# Mutating a minibinder against a cyclophilin-like domain

The target is a cyclophilin-like domain-containing protein from Alphaproteobacteria.

Target sequence: MAQEQIRISSDWGEVTATLADNKAAHALLEMLPLTIDMRDHLRQEKTGHLPSDLPELTRQRDFSTGTLGLWNSNHVVIYYSSGSVPAPGIIILGQITGDVSVFDQPGNVTVELTRLD

Starting binder: MSEEERLRERARELFRALAPLLVFWAEYFARKGDYDKAELIGDLEDMAIDLMLDESMSAAFKINYLEWAKQRLNEIVNQ

Predicted structure:
Amino acid sequence: MAQEQIRISSDWGEVTATLADNKAAHALLEMLPLTIDMRDHLRQEKTGHLPSDLPELTRQRDFSTGTLGLWNSNHVVIYYSSGSVPAPGIIILGQITGDVSVFDQPGNVTVELTRLD
Amino acid sequence: MSEEERLRERARELFRALAPLLVFWAEYFARKGDYDKAELIGDLEDMAIDLMLDESMSAAFKINYLEWAKQRLNEIVNQ
Repeated sequence: MAQEQIRISSDWGEVTATLADNKAAHALLEMLPLTIDMRDHLRQEKTGHLPSDLPELTRQRDFSTGTLGLWNSNHVVIYYSSGSVPAPGIIILGQITGDVSVFDQPGNVTVELTRLD
Repeated sequence: MSEEERLRERARELFRALAPLLVFWAEYFARKGDYDKAELIGDLEDMAIDLMLDESMSAAFKINYLEWAKQRLNEIVNQ
């Protein structure tokens, strides 16, 4: 089965992500296009608010470089490092397939999320 | 009252205890020139404030973050 892909564009560059085949990732896709103001957190991630909650499903605490995750029900997160978060963890929304290191710098960034065909 | 309201009071208590420590230690390391530690502690403070202002987030989520942030602060201070 082909998985849906999205483009993540910013002043720092553009990457793609392959979305997970789950209901939260599907709901995110239905919201696109989105413009999200993201901030850095703990020098491991960029995090920003979604306009509405995504549906709940199984969470995990561990993340890896390139993980696209959901913290709480409405924080989309780009992880540019590996590590863990406090319980109950994050929902996995997808995996960035390009160079996520464009986000490995301090400061805020505005990103645009769009569907790829 | 309700279980959720009791947990919200617990979250407020945790925040009241933790926030002054985050402020103190971020300033301490900034004055000592350890800007890396000051920035990490500032990130903990910023997220703690944001989640306390978020009325849609469950109290259990808030408590888990605040307890984790307290542990992270102790680790930063003692390394």

All structures and binding effects here are computational predictions, not experimental measurements.

## 1. Asp43Gln, Met47His

With Asp43Gln and Met47His, the design is a far poorer predicted binder than the starting sequence, which stays the parent. In the parent's helix 2, Asp43 hydrogen-bonds to the target's Leu42 backbone, and Met47 rests against target His41 and Trp71. The mutant cannot be placed reliably, so which contacts suffer is unknown.

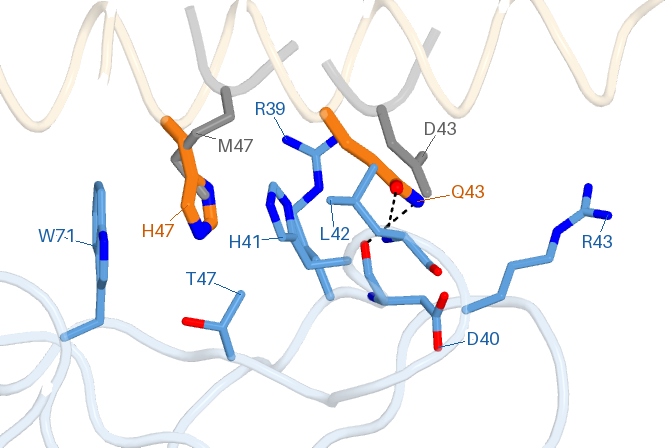
Asp43Gln and Met47His near target His41, Leu42 and Trp71, with old side chains gray, new ones orange and target residues blue. Here and below, any dashes link polar atoms that lie close in one sampled model; the text goes by what most predictions agree on, which may be fewer bonds.

## 2. Asp43Arg, Phe61Gln, Trp68Ser

Combining Asp43Arg, Phe61Gln and Trp68Ser makes predicted affinity fall sharply. No dependable binding mode emerges. In the parent's helix 3, Phe61 lies against target Trp71, Asn72 and Pro88, while Trp68 covers target Leu42 and Pro86. Replacing these rings with polar groups plausibly costs hydrophobic packing, though the long Arg43 may also contribute.

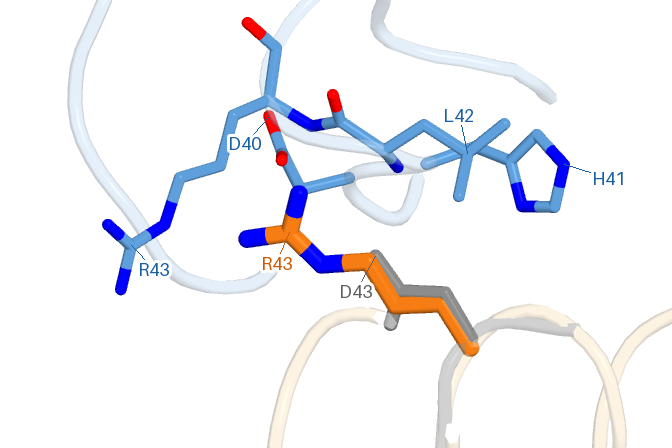
Asp43Arg, laid onto the parent's pose, near target Asp40, His41 and Leu42.

## 3. Asp50Glu, Leu51Ile

Asp50Glu and Leu51Ile, both in helix 2, give a better predicted binder and are carried forward. Glu50 keeps the salt bridge to target Arg39 and, being a methylene longer, also hydrogen-bonds to target His49 and His75. Ile51 packs against target Trp71, which leucine only grazed. Either gain could explain the result, which comes despite binder Asp36 and Glu39 losing their salt bridges to target Arg43.

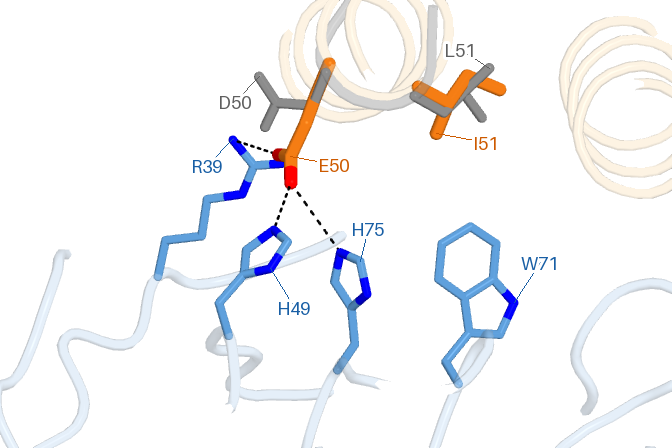
Asp50Glu and Leu51Ile with target Arg39, His49, Trp71 and His75.

## 4. Glu9Ala, Ser58Pro, Trp68Tyr

After Glu9Ala, Ser58Pro and Trp68Tyr, the modelled interaction gets stronger, making this the new parent. The contacts don't show why. Tyr68 covers target Leu42 and Pro86 as tryptophan did, position 9 in helix 1 has no lasting target contact, and Pro58 only brushes target Asn72. Proline might stiffen the binder's loop, but its effect isn't isolated.

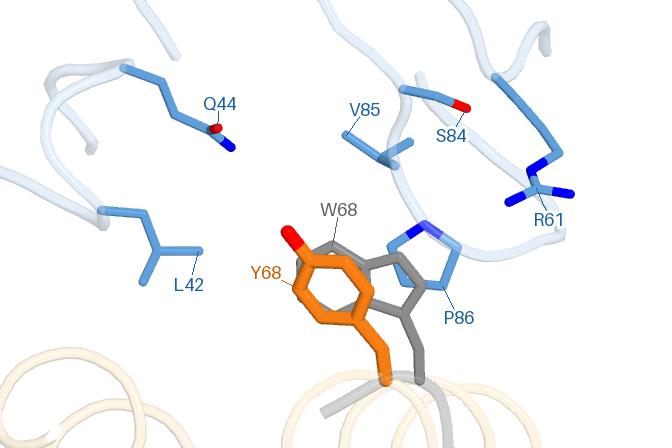
Trp68Tyr beside target Leu42 and Pro86.

## 5. Leu40Met, Tyr65Trp, Tyr68Phe

Together, Leu40Met, Tyr65Trp and Tyr68Phe are predicted to be very damaging. Binder Leu40 sits against target Leu42 and Arg43, whereas methionine merely skims Arg43. Trp65 retains packing with target Trp71 but lacks the tyrosine's hydrogen bond to target His41. Phe68 keeps its partners, so positions 40 and 65 are the more visible suspects.

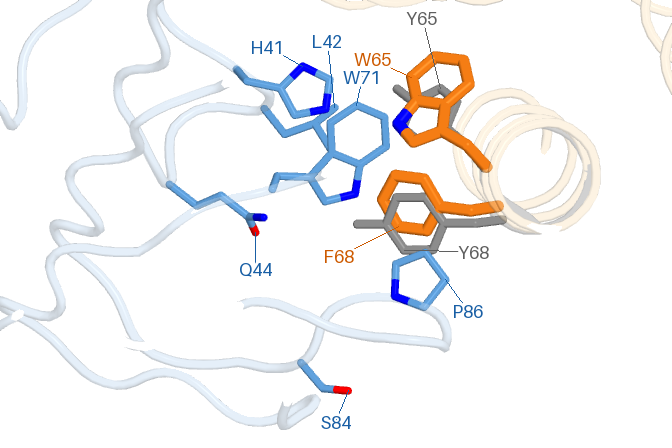
Tyr68Phe and Tyr65Trp with target His41, Leu42, Trp71 and Pro86.

## 6. Asp36Pro, Glu39Lys, Arg72Tyr

Asp36Pro, Glu39Lys and Arg72Tyr leave predicted affinity about the same, and the parent is retained. Lys39 trades a faint contact with target Pro106 for a salt bridge and backbone hydrogen bond to target Asp40. Tyr72 settles against target Leu42, which arginine hardly reached, and position 36 stays unengaged. These added contacts bring no evident net benefit.

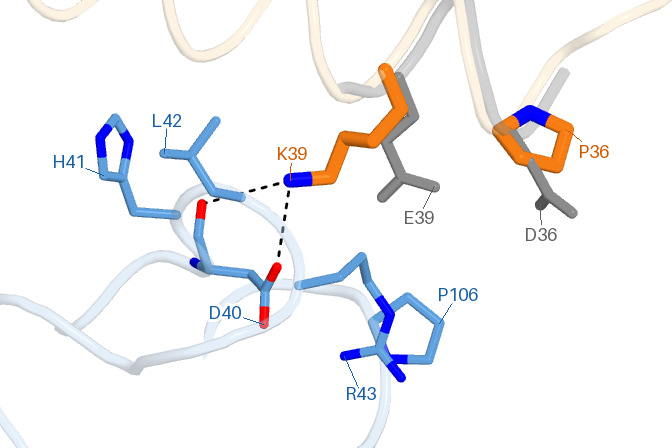
Glu39Lys and Asp36Pro with target Asp40, Arg43 and Pro106.

## 7. Leu40Ile, Phe61Tyr

The pair Leu40Ile and Phe61Tyr is predicted to be tolerated, with no clear gain, so neither is kept. Ile40 preserves leucine's contacts, while Tyr61 holds target Pro88 but leaves Trp71 and Asn72. Elsewhere, binder Tyr65 gains contacts with target Trp71 and Pro86, as binder Glu50 loses target Arg39 and His49. The shifts may roughly cancel.

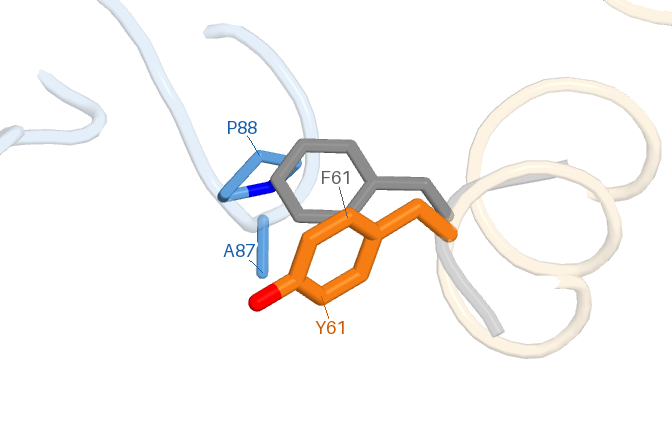
Phe61Tyr near target Ala87 and Pro88, with the parent laid onto the new pose.

## 8. Asp43His, Glu50Trp, Asn64Tyr

A design carrying Asp43His, Glu50Trp and Asn64Tyr is expected to be a much weaker binder. All the replaced residues form hydrogen bonds in the parent, including Asn64 to the backbone of target Ala87. Bulky rings may not fit these polar sites, but the modelled complex is too uncertain to tell.

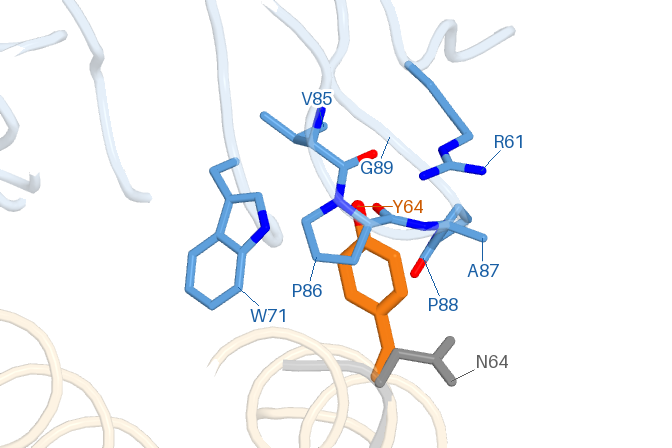
Asn64Tyr, superimposed on the parent's pose, near target Pro86, Ala87 and Pro88.

## 9. Glu50Met, Ile51Leu, Tyr68Phe

With Glu50Met, Ile51Leu and Tyr68Phe, predicted affinity falls. Met50 leans on target His75 but gives up glutamate's salt bridge and hydrogen bonds, and Leu51 hardly meets target Trp71. Phe68 packs as tyrosine does. The likeliest cost is undoing the contacts made around positions 50 and 51.

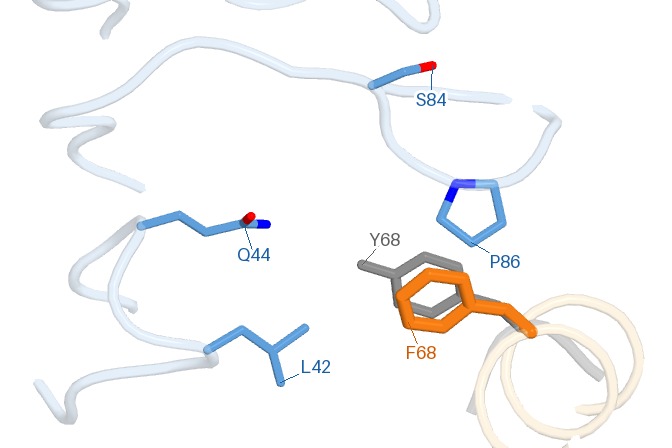
Tyr68Phe beside target Leu42 and Pro86.

## 10. Glu39Trp, Asp46Glu, Glu50Tyr

Glu39Trp, Asp46Glu and Glu50Tyr yield a far poorer predicted binder. Marginal contacts firm up, with Trp39 against target Pro106 and Glu46 forming a salt bridge to target Arg39. Tyr50 still hydrogen-bonds to target His75 but loses Arg39 and His49, suggesting that the gains cannot make up for removing Glu50.

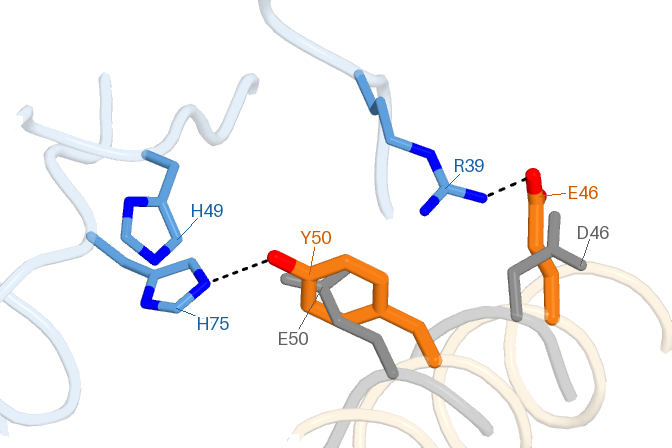
Glu50Tyr and Asp46Glu with target Arg39, His49 and His75.

## 11. Leu40Ile, Phe61Gln, Tyr68Trp

Under Leu40Ile, Phe61Gln and Tyr68Trp, the modelled interaction gets much weaker. Positions 40 and 68 keep their partners, but Gln61 retains only target Pro88. Hydrogen bonds from binder Glu50 to target His49 and binder Tyr65 to target His41 also disappear. Tyr61 had similarly reduced contacts in the tolerated design 7, so losing the ring itself may matter, as may reverting position 68.

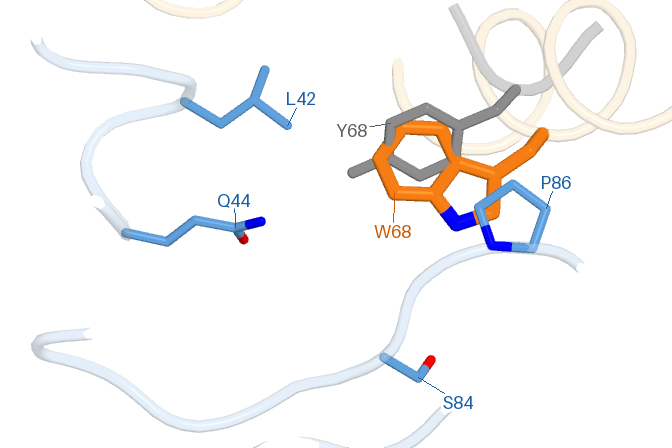
Tyr68Trp beside target Leu42 and Pro86.

## 12. Met47Leu, Glu50Ser

Met47Leu plus Glu50Ser is predicted to be severely damaging. Leu47 still meets target His41, although binder Tyr65 loses its hydrogen bond there. Short, neutral Ser50 makes no persistent contact, so leaving target Arg39, His49 and His75 is probably a major cost.

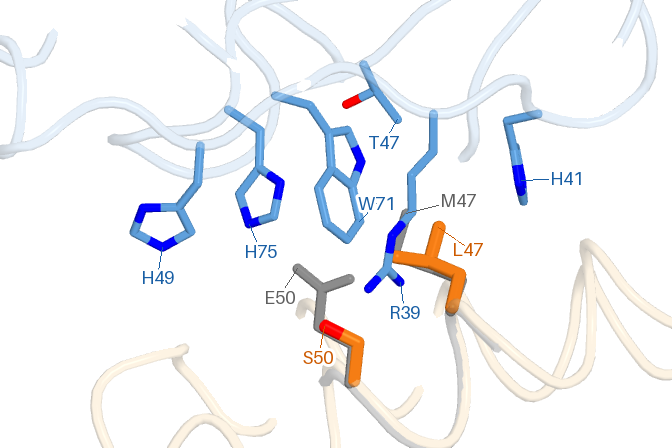
Met47Leu and Glu50Ser with target Arg39, His41, His49 and His75.

## 13. Glu50Leu, Phe61Ser

When Glu50Leu is paired with Phe61Ser, predicted affinity falls steeply. Leucine cannot reproduce glutamate's polar bonds and only grazes target Arg39 and His75. Serine leaves target Trp71 and Asn72 and scarcely reaches Pro88. Both losses plausibly contribute.

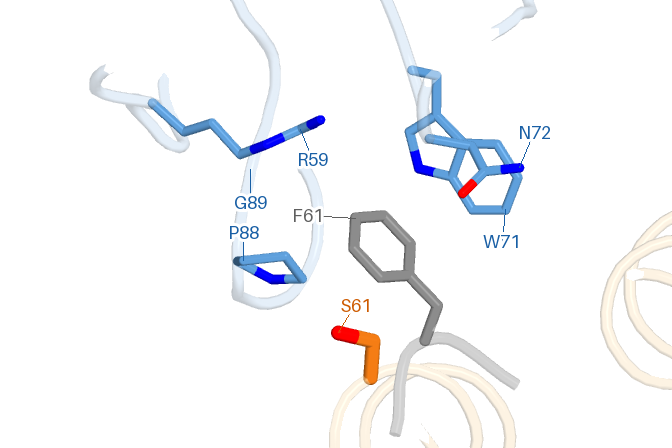
Phe61Ser with target Trp71, Asn72 and Pro88.

## 14. Glu50His, Tyr68Phe, Arg72Gly

The Glu50His, Tyr68Phe and Arg72Gly design is expected to be a far weaker binder. Its position on the target is unresolved, so new contacts can't be read. Histidine removes the negative charge facing target Arg39, and glycine could loosen the binder's helix 3.

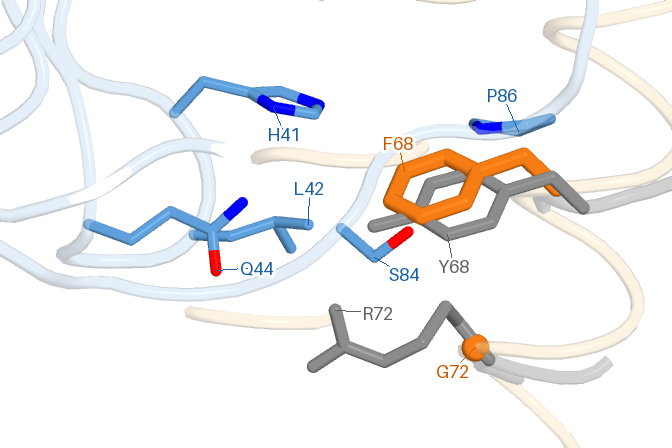
Tyr68Phe and Arg72Gly with target Leu42, Gln44 and Pro86.

## 15. Glu39Val, Phe61Gly, Tyr68Asn

Glu39Val, Phe61Gly and Tyr68Asn make a much poorer predicted binder, with no trustworthy model of the complex. As in design 2, the rings facing target Pro88 and Pro86 are both removed, which probably strips helix 3 of much of its grip.

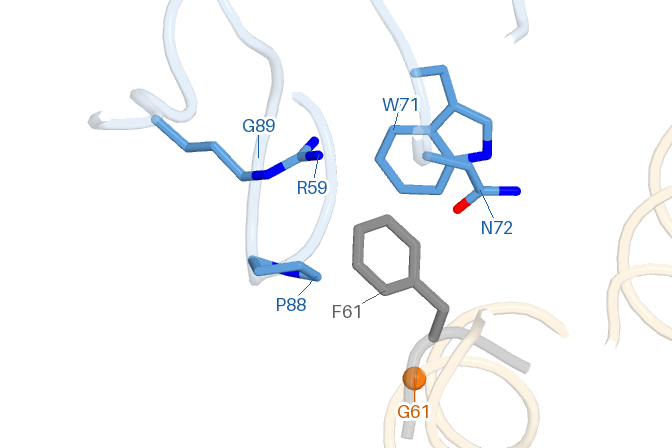
Phe61Gly with target Trp71, Asn72 and Pro88.

## 16. Asp46Glu, Asp54Glu, Phe61Trp

With Asp46Glu, Asp54Glu and Phe61Trp, predicted affinity rises, and this design becomes the parent. The aspartates made only glancing contacts, whereas the longer Glu46 forms a salt bridge to target Arg39 and loop residue Glu54 hydrogen-bonds to target Asn74. Trp61 keeps target Asn72 and Pro88 and exchanges Trp71 for Arg59. Greater reach may help at each site, but the credit can't be divided.

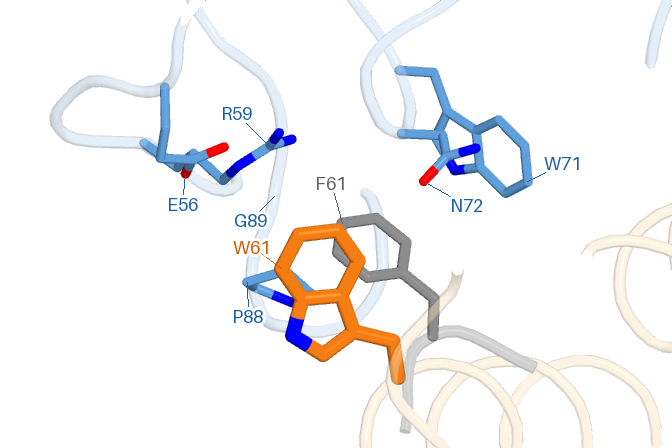
Phe61Trp with target Arg59, Trp71, Asn72 and Pro88.

## 17. Glu39Lys, Leu40Val, Asp43Glu

Glu39Lys, Leu40Val and Asp43Glu are jointly predicted to be damaging. Lys39 removes a like-charge pairing with target Asp40 but forms no salt bridge this time. Smaller Val40 loses target Arg43. Glu43 stays near target Asp40 and keeps the hydrogen bond to the target's Leu42 backbone, but no longer packs against that residue. Looser packing on this target loop may be responsible.

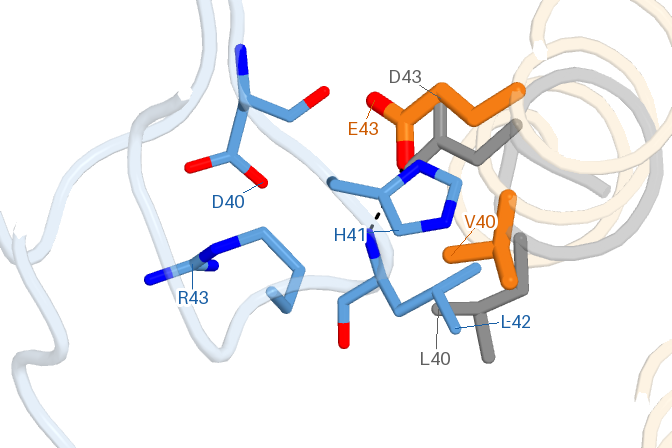
Asp43Glu and Leu40Val with target Asp40, His41, Leu42 and Arg43.

## 18. Leu44Val, Ile51Asp, Tyr68Glu

Following Leu44Val, Ile51Asp and Tyr68Glu, the modelled interaction gets weaker. Val44 and Asp51 keep only faint contact with target Leu42 and Trp71, respectively. Glu68 holds target Pro86 and gains a salt bridge to target Arg61, but leaves Leu42. The new charge pair apparently doesn't repay the lost hydrophobic contact.

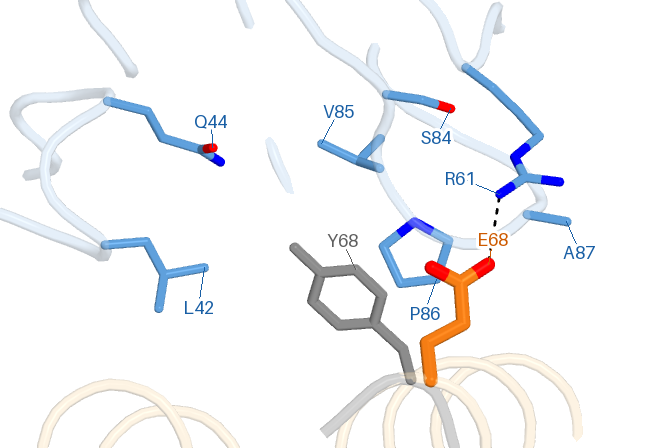
Tyr68Glu with target Leu42, Arg61 and Pro86.

## What the predictions favor

Design 16 is the best overall and a far better predicted binder than the start. It carries Glu9Ala, Asp46Glu, Asp50Glu, Leu51Ile, Asp54Glu, Ser58Pro, Phe61Trp and Trp68Tyr.

Final binder: MSEEERLRARARELFRALAPLLVFWAEYFARKGDYDKAELIGDLEEMAIEIMLEESMPAAWKINYLEYAKQRLNEIVNQ

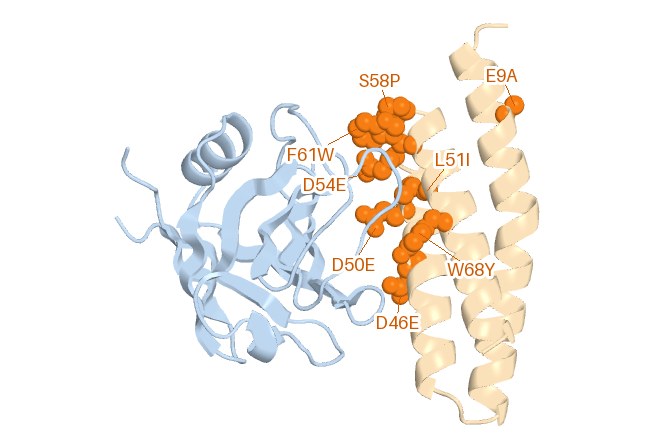
The final complex, with the target pale blue, the binder pale orange and side chains that differ from the start as orange spheres.

Mutations were always combined, so preferences at single positions are inferences. The predictions favor glutamates at binder positions 46, 50 and 54, long enough to reach the target's polar patch around Arg39, Asn74 and His75. Glu50 has the most support, since every design replacing it has lower predicted affinity.

They also favor aromatic side chains on binder helix 3: tryptophan or another ring at 61 against target Pro88, Tyr65 hydrogen-bonding to target His41, and Tyr68 over target Leu42 and Pro86. On helix 2, hydrophobic Leu40 and Leu44 cover target Leu42, while Met47 and Ile51 cover target Trp71. Binder Asp43 and Asn64 supply hydrogen bonds to the target backbone, and no design replacing either improves the prediction, even though Asp43 sits near target Asp40.

The predictions argue against removing the charge at binder position 50, putting small or nonaromatic polar residues at 61 and 68, and trading hydrophobic packing for an extra salt bridge.